Mutational analysis of a minibinder against anthranilate synthase component II

The starting design was a helical minibinder of 65 residues, set against bacterial anthranilate synthase component II. All structures and binding effects described here were predicted, and none was measured.

Target sequence: MNILLLDNNDSFTYNIVDLFRKFKNINLVVKSSFEDQSYLEFFDKFIISPGPGLPKDFPHIFEVIKYCEKNQKPLLGVCLGLQSIAQYFGGYLFRLENVVHGQKKEIQIIENSLLYKGLEKNIKVGLYHSWAVDTDKVPSCLKTTSLSKDNIIMSLEHKNLPIYGVQYHLESFLSKYGYNIVSNFLEI

Starting binder sequence: MDRAKREIKDLIKKINEARKKGDKKKAKKVVEKAKKKLKENDFPEYFKDILEEIIEQIEEWLKEN

Predicted structure:
Amino acid sequence: MNILLLDNNDSFTYNIVDLFRKFKNINLVVKSSFEDQSYLEFFDKFIISPGPGLPKDFPHIFEVIKYCEKNQKPLLGVCLGLQSIAQYFGGYLFRLENVVHGQKKEIQIIENSLLYKGLEKNIKVGLYHSWAVDTDKVPSCLKTTSLSKDNIIMSLEHKNLPIYGVQYHLESFLSKYGYNIVSNFLEI
Amino acid sequence: MDRAKREIKDLIKKINEARKKGDKKKAKKVVEKAKKKLKENDFPEYFKDILEEIIEQIEEWLKEN
Repeated sequence: MNILLLDNNDSFTYNIVDLFRKFKNINLVVKSSFEDQSYLEFFDKFIISPGPGLPKDFPHIFEVIKYCEKNQKPLLGVCLGLQSIAQYFGGYLFRLENVVHGQKKEIQIIENSLLYKGLEKNIKVGLYHSWAVDTDKVPSCLKTTSLSKDNIIMSLEHKNLPIYGVQYHLESFLSKYGYNIVSNFLEI
Repeated sequence: MDRAKREIKDLIKKINEARKKGDKKKAKKVVEKAKKKLKENDFPEYFKDILEEIIEQIEEWLKEN
């Protein structure tokens, strides 16, 4: 199984790489850019890393999302990646009043999801973000699968395509179930 | 149709199948074939890069007990 990790200048990309390297029978290729969509044809699944800034600052993110939408390829967006998926499908972002930096928070799984198979309804995750998806303007093709206690969207997925996003850093040591979530994604 | 892309995809597929079966002898043969094709063929640079990256990861697997 060939996996592309699109690295968006994320200082913790190495932690994502380490998490995926625990799985057998995968090739994880890490790139920050590519020539054109013919490069994407070599991969079975796609991951969009966290990163500084907004989705508009990283044009390759939308190229990967578009490719996965057209070709029904599994996609997992982390932090910035969730925000980019939401925006691509017509959602909106808002700036948090208080920046969340390195906080362990409980989230509630509110919908059945292949990503959360076998997990408890409430899990603890690491949060490192200043933007969130507008809860009142979720695109109709997406569904919310987890929320924080403050009703901040913590995960989204496409209703018909294997496209998933998580707001939390599944690669953080604060996210106890990161291995399980990655394992579930690799089975999709 | 891009012949170079098809050849690289076929090599990657054979490598992945050999690893999935745990067939280290076959994996070594396919890796040596892939390295030979990289030397002999004028593949586009970004296609060479993906094949080289996958070879590196398979060679790490081949060193495991």

The binder lay with helices 1 and 3 across a patch of target helix, strand and loop. Its K5, I8, K9, F47 and I50 surrounded target F42, and both lysines formed salt bridges with target E41. Further along, binder N16, R19 and Q57 hydrogen-bonded to the target strands at N2 and I26 to L28. All mutations were in the binder, and each mutant was built on and compared with the current lead, initially the starting design.

(1) E53K reversed the charge of a helix 3 residue resting against target V29. Computed binding went down. The lysine still touched V29, so the contacts did not explain the loss.

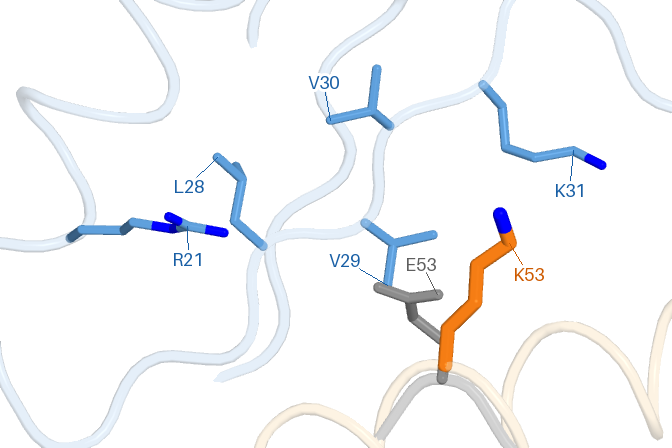
E53K near target V29 and K31, with the old side chain gray, the new one orange and target residues blue. These views use one predicted model apiece and draw its polar contacts as dashes; the description keeps to bonds found in a majority of the models.

(2) K9R replaced a lysine that touched target F42 and paired with E41. This lowered computed binding. Arginine kept both interactions, but neither it nor binder K5 now lay closely against E41, suggesting that the bulkier head group fitted less well.

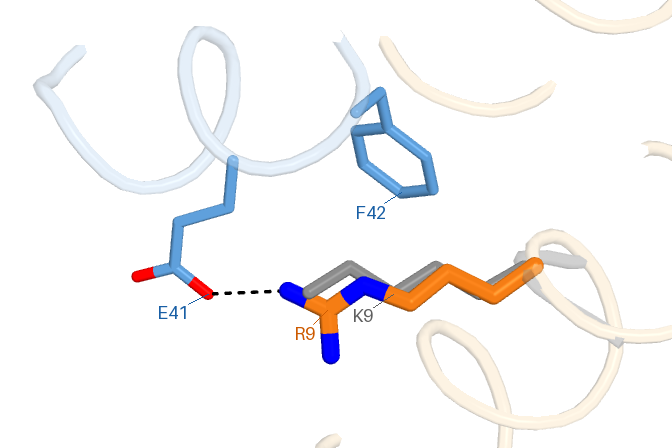
K9R beside target E41 and F42.

(3) I8V/Y46D shortened a residue touching target F42 and exchanged a tyrosine lying against target E35 and Y39. Computed binding went up, and the mutant became the current lead. V8 still reached F42, while D46 kept the tyrosine's contacts and added hydrogen bonds to the backbone of target E35 and D36. A short carboxylate probably suited this loop, although the two mutations were not separated.

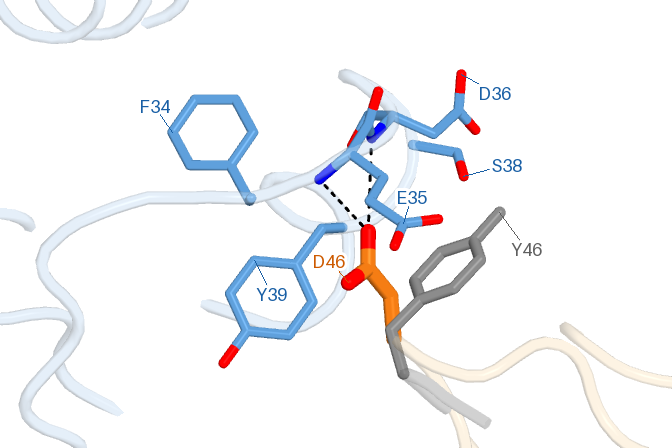
Y46D with target E35, D36 and Y39.

(4) K5A/E17D/E53D removed a lysine contacting target E41 and F42, and shortened two glutamates, E17 without a steady partner and E53 against target V29. Computed binding fell. A5 lost the salt bridge and only grazed F42, while D17 stayed free and D53 still met V29. The loss could not be assigned to one mutation.

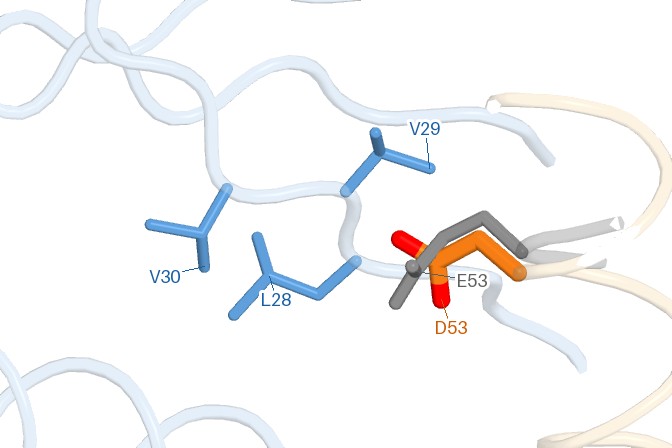
E53D near target L28, V29 and V30.

(5) I12V/K20R altered two marginal contacts, I12 with target N2 and F42, and K20 with target N25. Computed binding dropped sharply. The mutant could not be placed reliably on the target, and the faint original contacts offered no explanation.

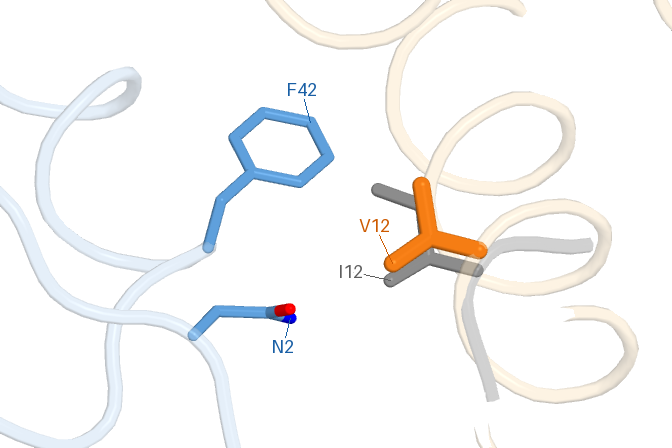
I12V near target N2 and F42.

(6) D46L replaced the aspartate bonded to the backbone of target E35 and D36. A large fall in computed binding followed. Leucine, similar in size but unable to accept hydrogen bonds, touched only target Y39. This single mutation supported the inference that position 46 needed a polar group to engage the loop.

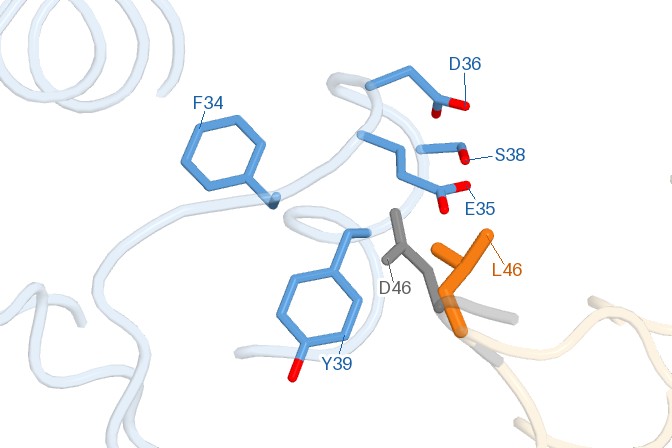
D46L with target E35, D36 and Y39.

(7) E53D/Q57R shortened the residue against target V29 and replaced a glutamine that touched target N27 and bonded to the L28 backbone. Computed binding went far down, and no dependable pose emerged. Arginine may have been unable to reproduce the glutamine's fit at the strand, though D53 could also have contributed.

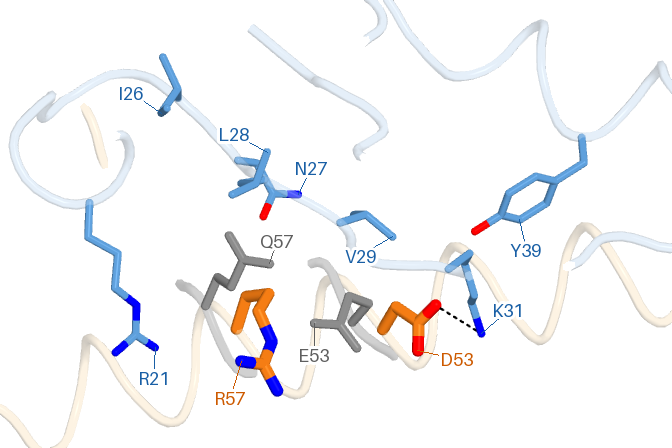
Q57R and E53D along target N27, L28 and V29.

(8) K5R/I50M/Q57L changed the lysine paired with target E41, the isoleucine among target Y39, F42 and F43, and the glutamine bonded to target L28. The mutant lost much of its computed binding, and its placement was uncertain. A leucine side chain could not supply the hydrogen bond, which was one plausible cause among three mutations.

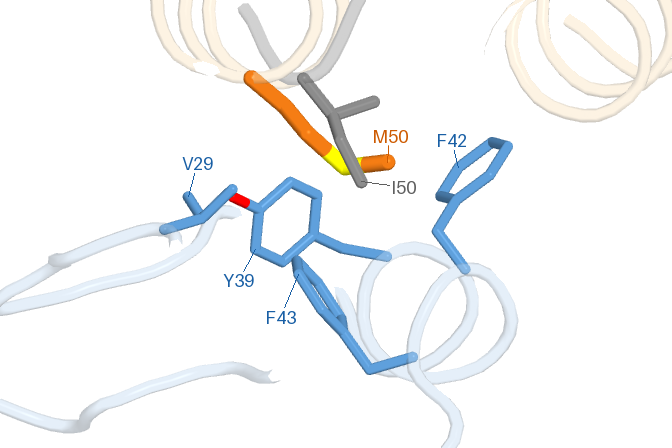
I50M among target V29, Y39, F42 and F43.

(9) N16M/R19H/E53G replaced the asparagine bonded to target N2 and N27, the arginine bonded to target I26 and N27, and the glutamate against target V29. Computed binding fell steeply, leaving no trustworthy model of the complex. Disruption of the hydrogen bonds around N27 was a likely cause, although glycine might also have loosened helix 3.

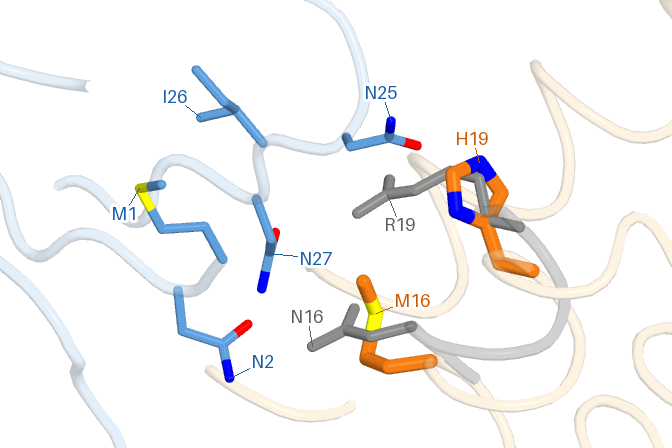
R19H and N16M near target N2, I26 and N27.

(10) K20E/F47Y/I50L changed a lysine that brushed target N25, a phenylalanine against target F42, and the isoleucine among target Y39, F42 and F43. Computed binding rose, and these mutations were carried forward. E20 settled against N25, Y47 added a hydrogen bond to target S38, and L50 extended its contacts to target V29. Binder D46 gained a salt bridge with target K31, while binder R19 lost its bond to the I26 backbone. Fuller hydrophobic coverage and the new polar contacts may have shared the credit.

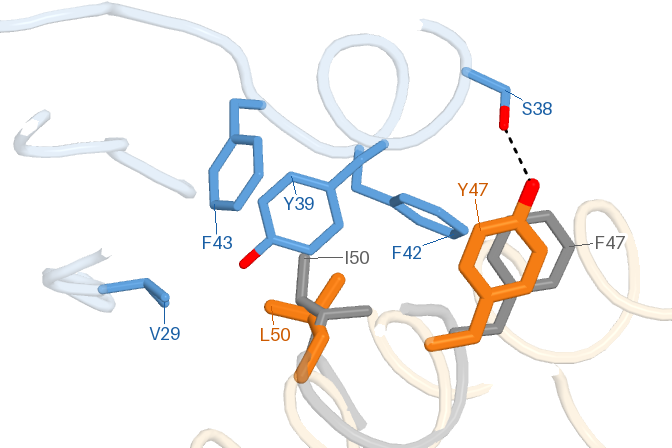
I50L and F47Y with target V29, S38, F42 and F43.

(11) K14Q neutralized a helix 1 residue with no steady target contact. Computed binding was essentially unchanged, and the current lead stood. Glutamine likewise found no partner, consistent with a position outside the interface.

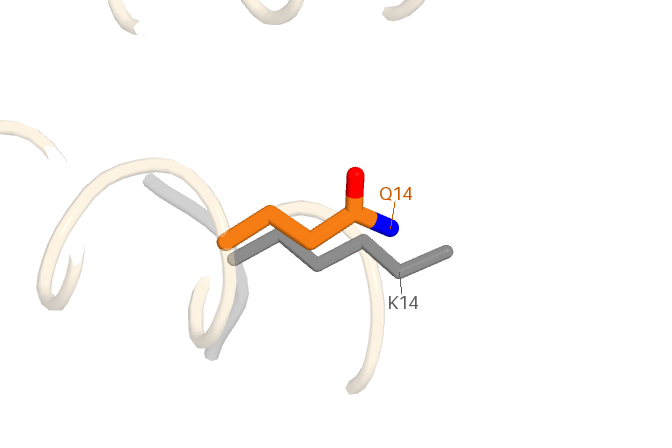
K14Q, with no target residue close enough to be drawn.

(12) E53S put a small, neutral residue in place of the glutamate against target V29. Computed binding went up, making this the current lead. Serine kept the same contact. It may have suited a hydrophobic neighbor better than the charged residues tried here, but the contacts did not establish this.

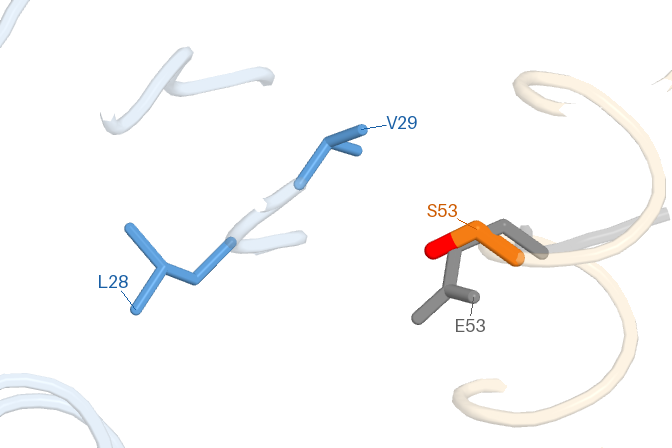
E53S beside target L28 and V29.

(13) K5G/I15L/K37A removed the lysine contacting target E41 and F42, and changed two residues without steady target contacts. Computed binding increased, and all three mutations were kept. G5 hardly reached F42, and L15 and A37 made no steady contact. However, binder M1 now lay against E41 and F42, and binder K9 traded close contact with E41 for a hydrogen bond to its backbone. Glycine may have made room for the methionine, a shift not seen with K5A, but its effect was not isolated.

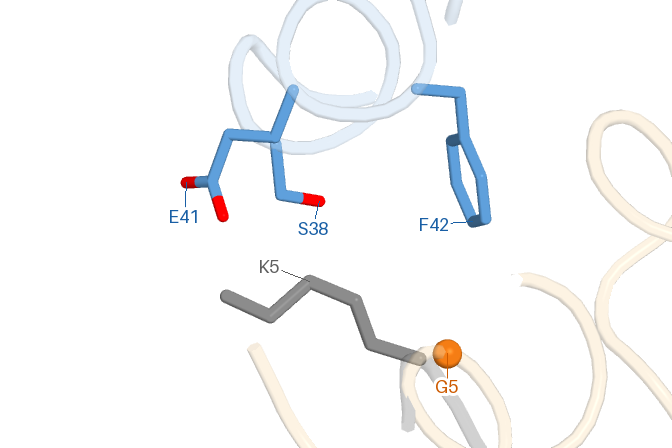
K5G near target S38, E41 and F42.

(14) R19F replaced an arginine that touched target N25 and bonded to N27 and, once again, the I26 backbone. Computed binding went down heavily. Phenylalanine kept only the N25 contact and the binder shifted: its M1 and V8 left target F42, its I12 and K13 moved onto that residue, and its K9 bonded to target S38. The arginine's hydrogen bonds had probably held the binder in register.

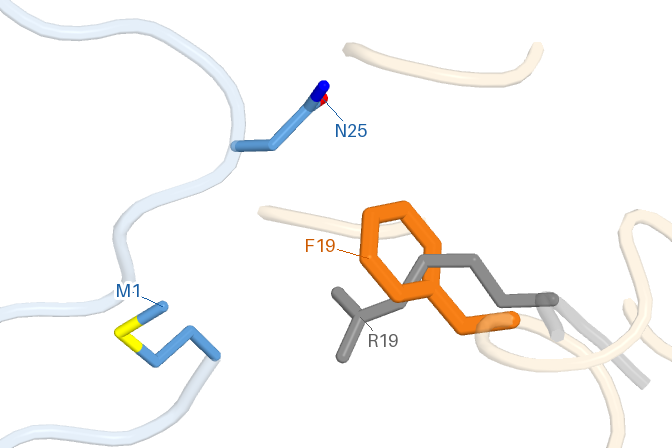
R19F near target M1 and N25, with the old binder laid onto the new pose.

(15) E20D/K33E shortened the residue against target N25 and reversed a helix 2 charge with no steady partner. Computed binding held about level, and neither mutation was retained. D20 still touched N25 and E33 remained free. A salt bridge between binder E60 and target R21 disappeared, suggesting that it mattered little.

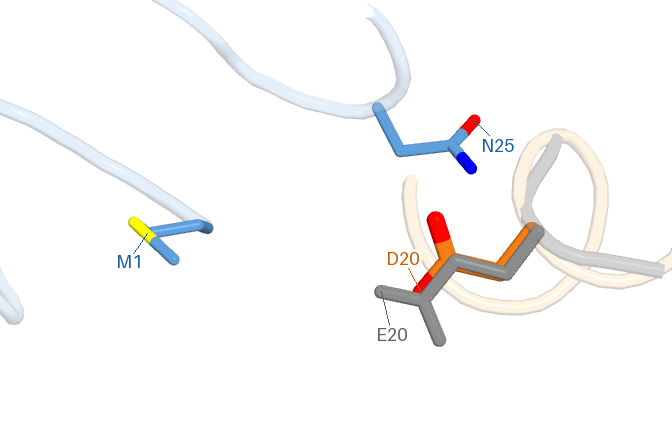
E20D near target M1 and N25.

(16) K9Y/I12T replaced the lysine that touched target F42 and bonded to the E41 backbone, along with the isoleucine grazing target N2 and F42. The decline in computed binding was large. Y9 kept F42 but lost the hydrogen bond, and T12 only skimmed N2. Either the missing bond or the smaller, more polar residue at 12 could have been responsible.

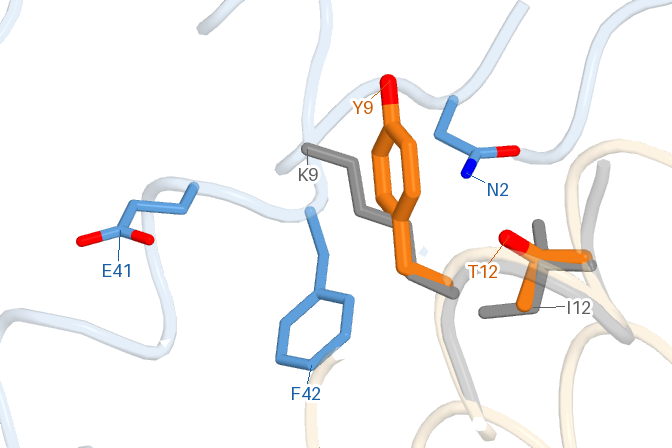
K9Y and I12T with target N2, E41 and F42.

(17) M1V/K9V shortened two binder residues that both engaged target E41 and F42. Computed binding went down markedly. V1 scarcely reached E41, V9 touched only F42, and the links from binder Y47 to target S38 and binder E60 to target R21 were lost. The valines were probably too short to enclose this part of the target helix.

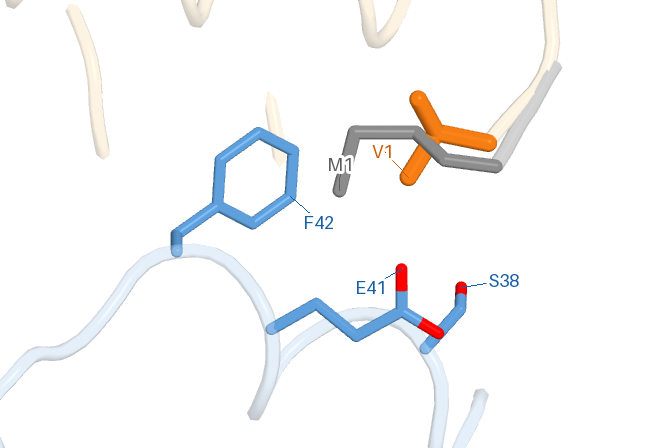
M1V near target S38, E41 and F42.

The best design was mutant 13, carrying K5G/I8V/I15L/K20E/K37A/Y46D/F47Y/I50L/E53S. Its computed binding was far above that of the starting design, and its interface was predicted with confidence.

Final binder sequence: MDRAGREVKDLIKKLNEAREKGDKKKAKKVVEKAKKALKENDFPEDYKDLLESIIEQIEEWLKEN

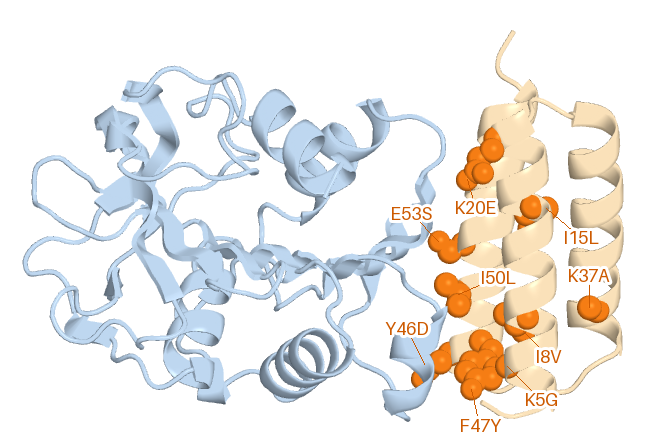
The final complex, with the target pale blue, the binder pale orange and side chains differing from the start as orange spheres.

Overall, the predictions favored a hydrophobic center held in place by hydrogen bonds. Target F42 was covered by binder M1, V8, K9, Y47 and L50, with the leucine also reaching target V29, Y39 and F43. Around this center, they favored aspartate at 46 for the target's E35 backbone and K31, tyrosine at 47 for S38, lysine at 9 for the E41 backbone, and a small, neutral serine at 53. The target strands around N27 appeared to need polar partners, supplied by binder N16, R19 and Q57.

The clearest substitutions to avoid were leucine at 46, phenylalanine at 19, arginine at 9 and lysine at 53. Replacing binder M1, I12, N16 or Q57 was also disfavored, although each was changed only alongside other residues. Positions 14 and 33, away from the interface, appeared to tolerate a change of charge.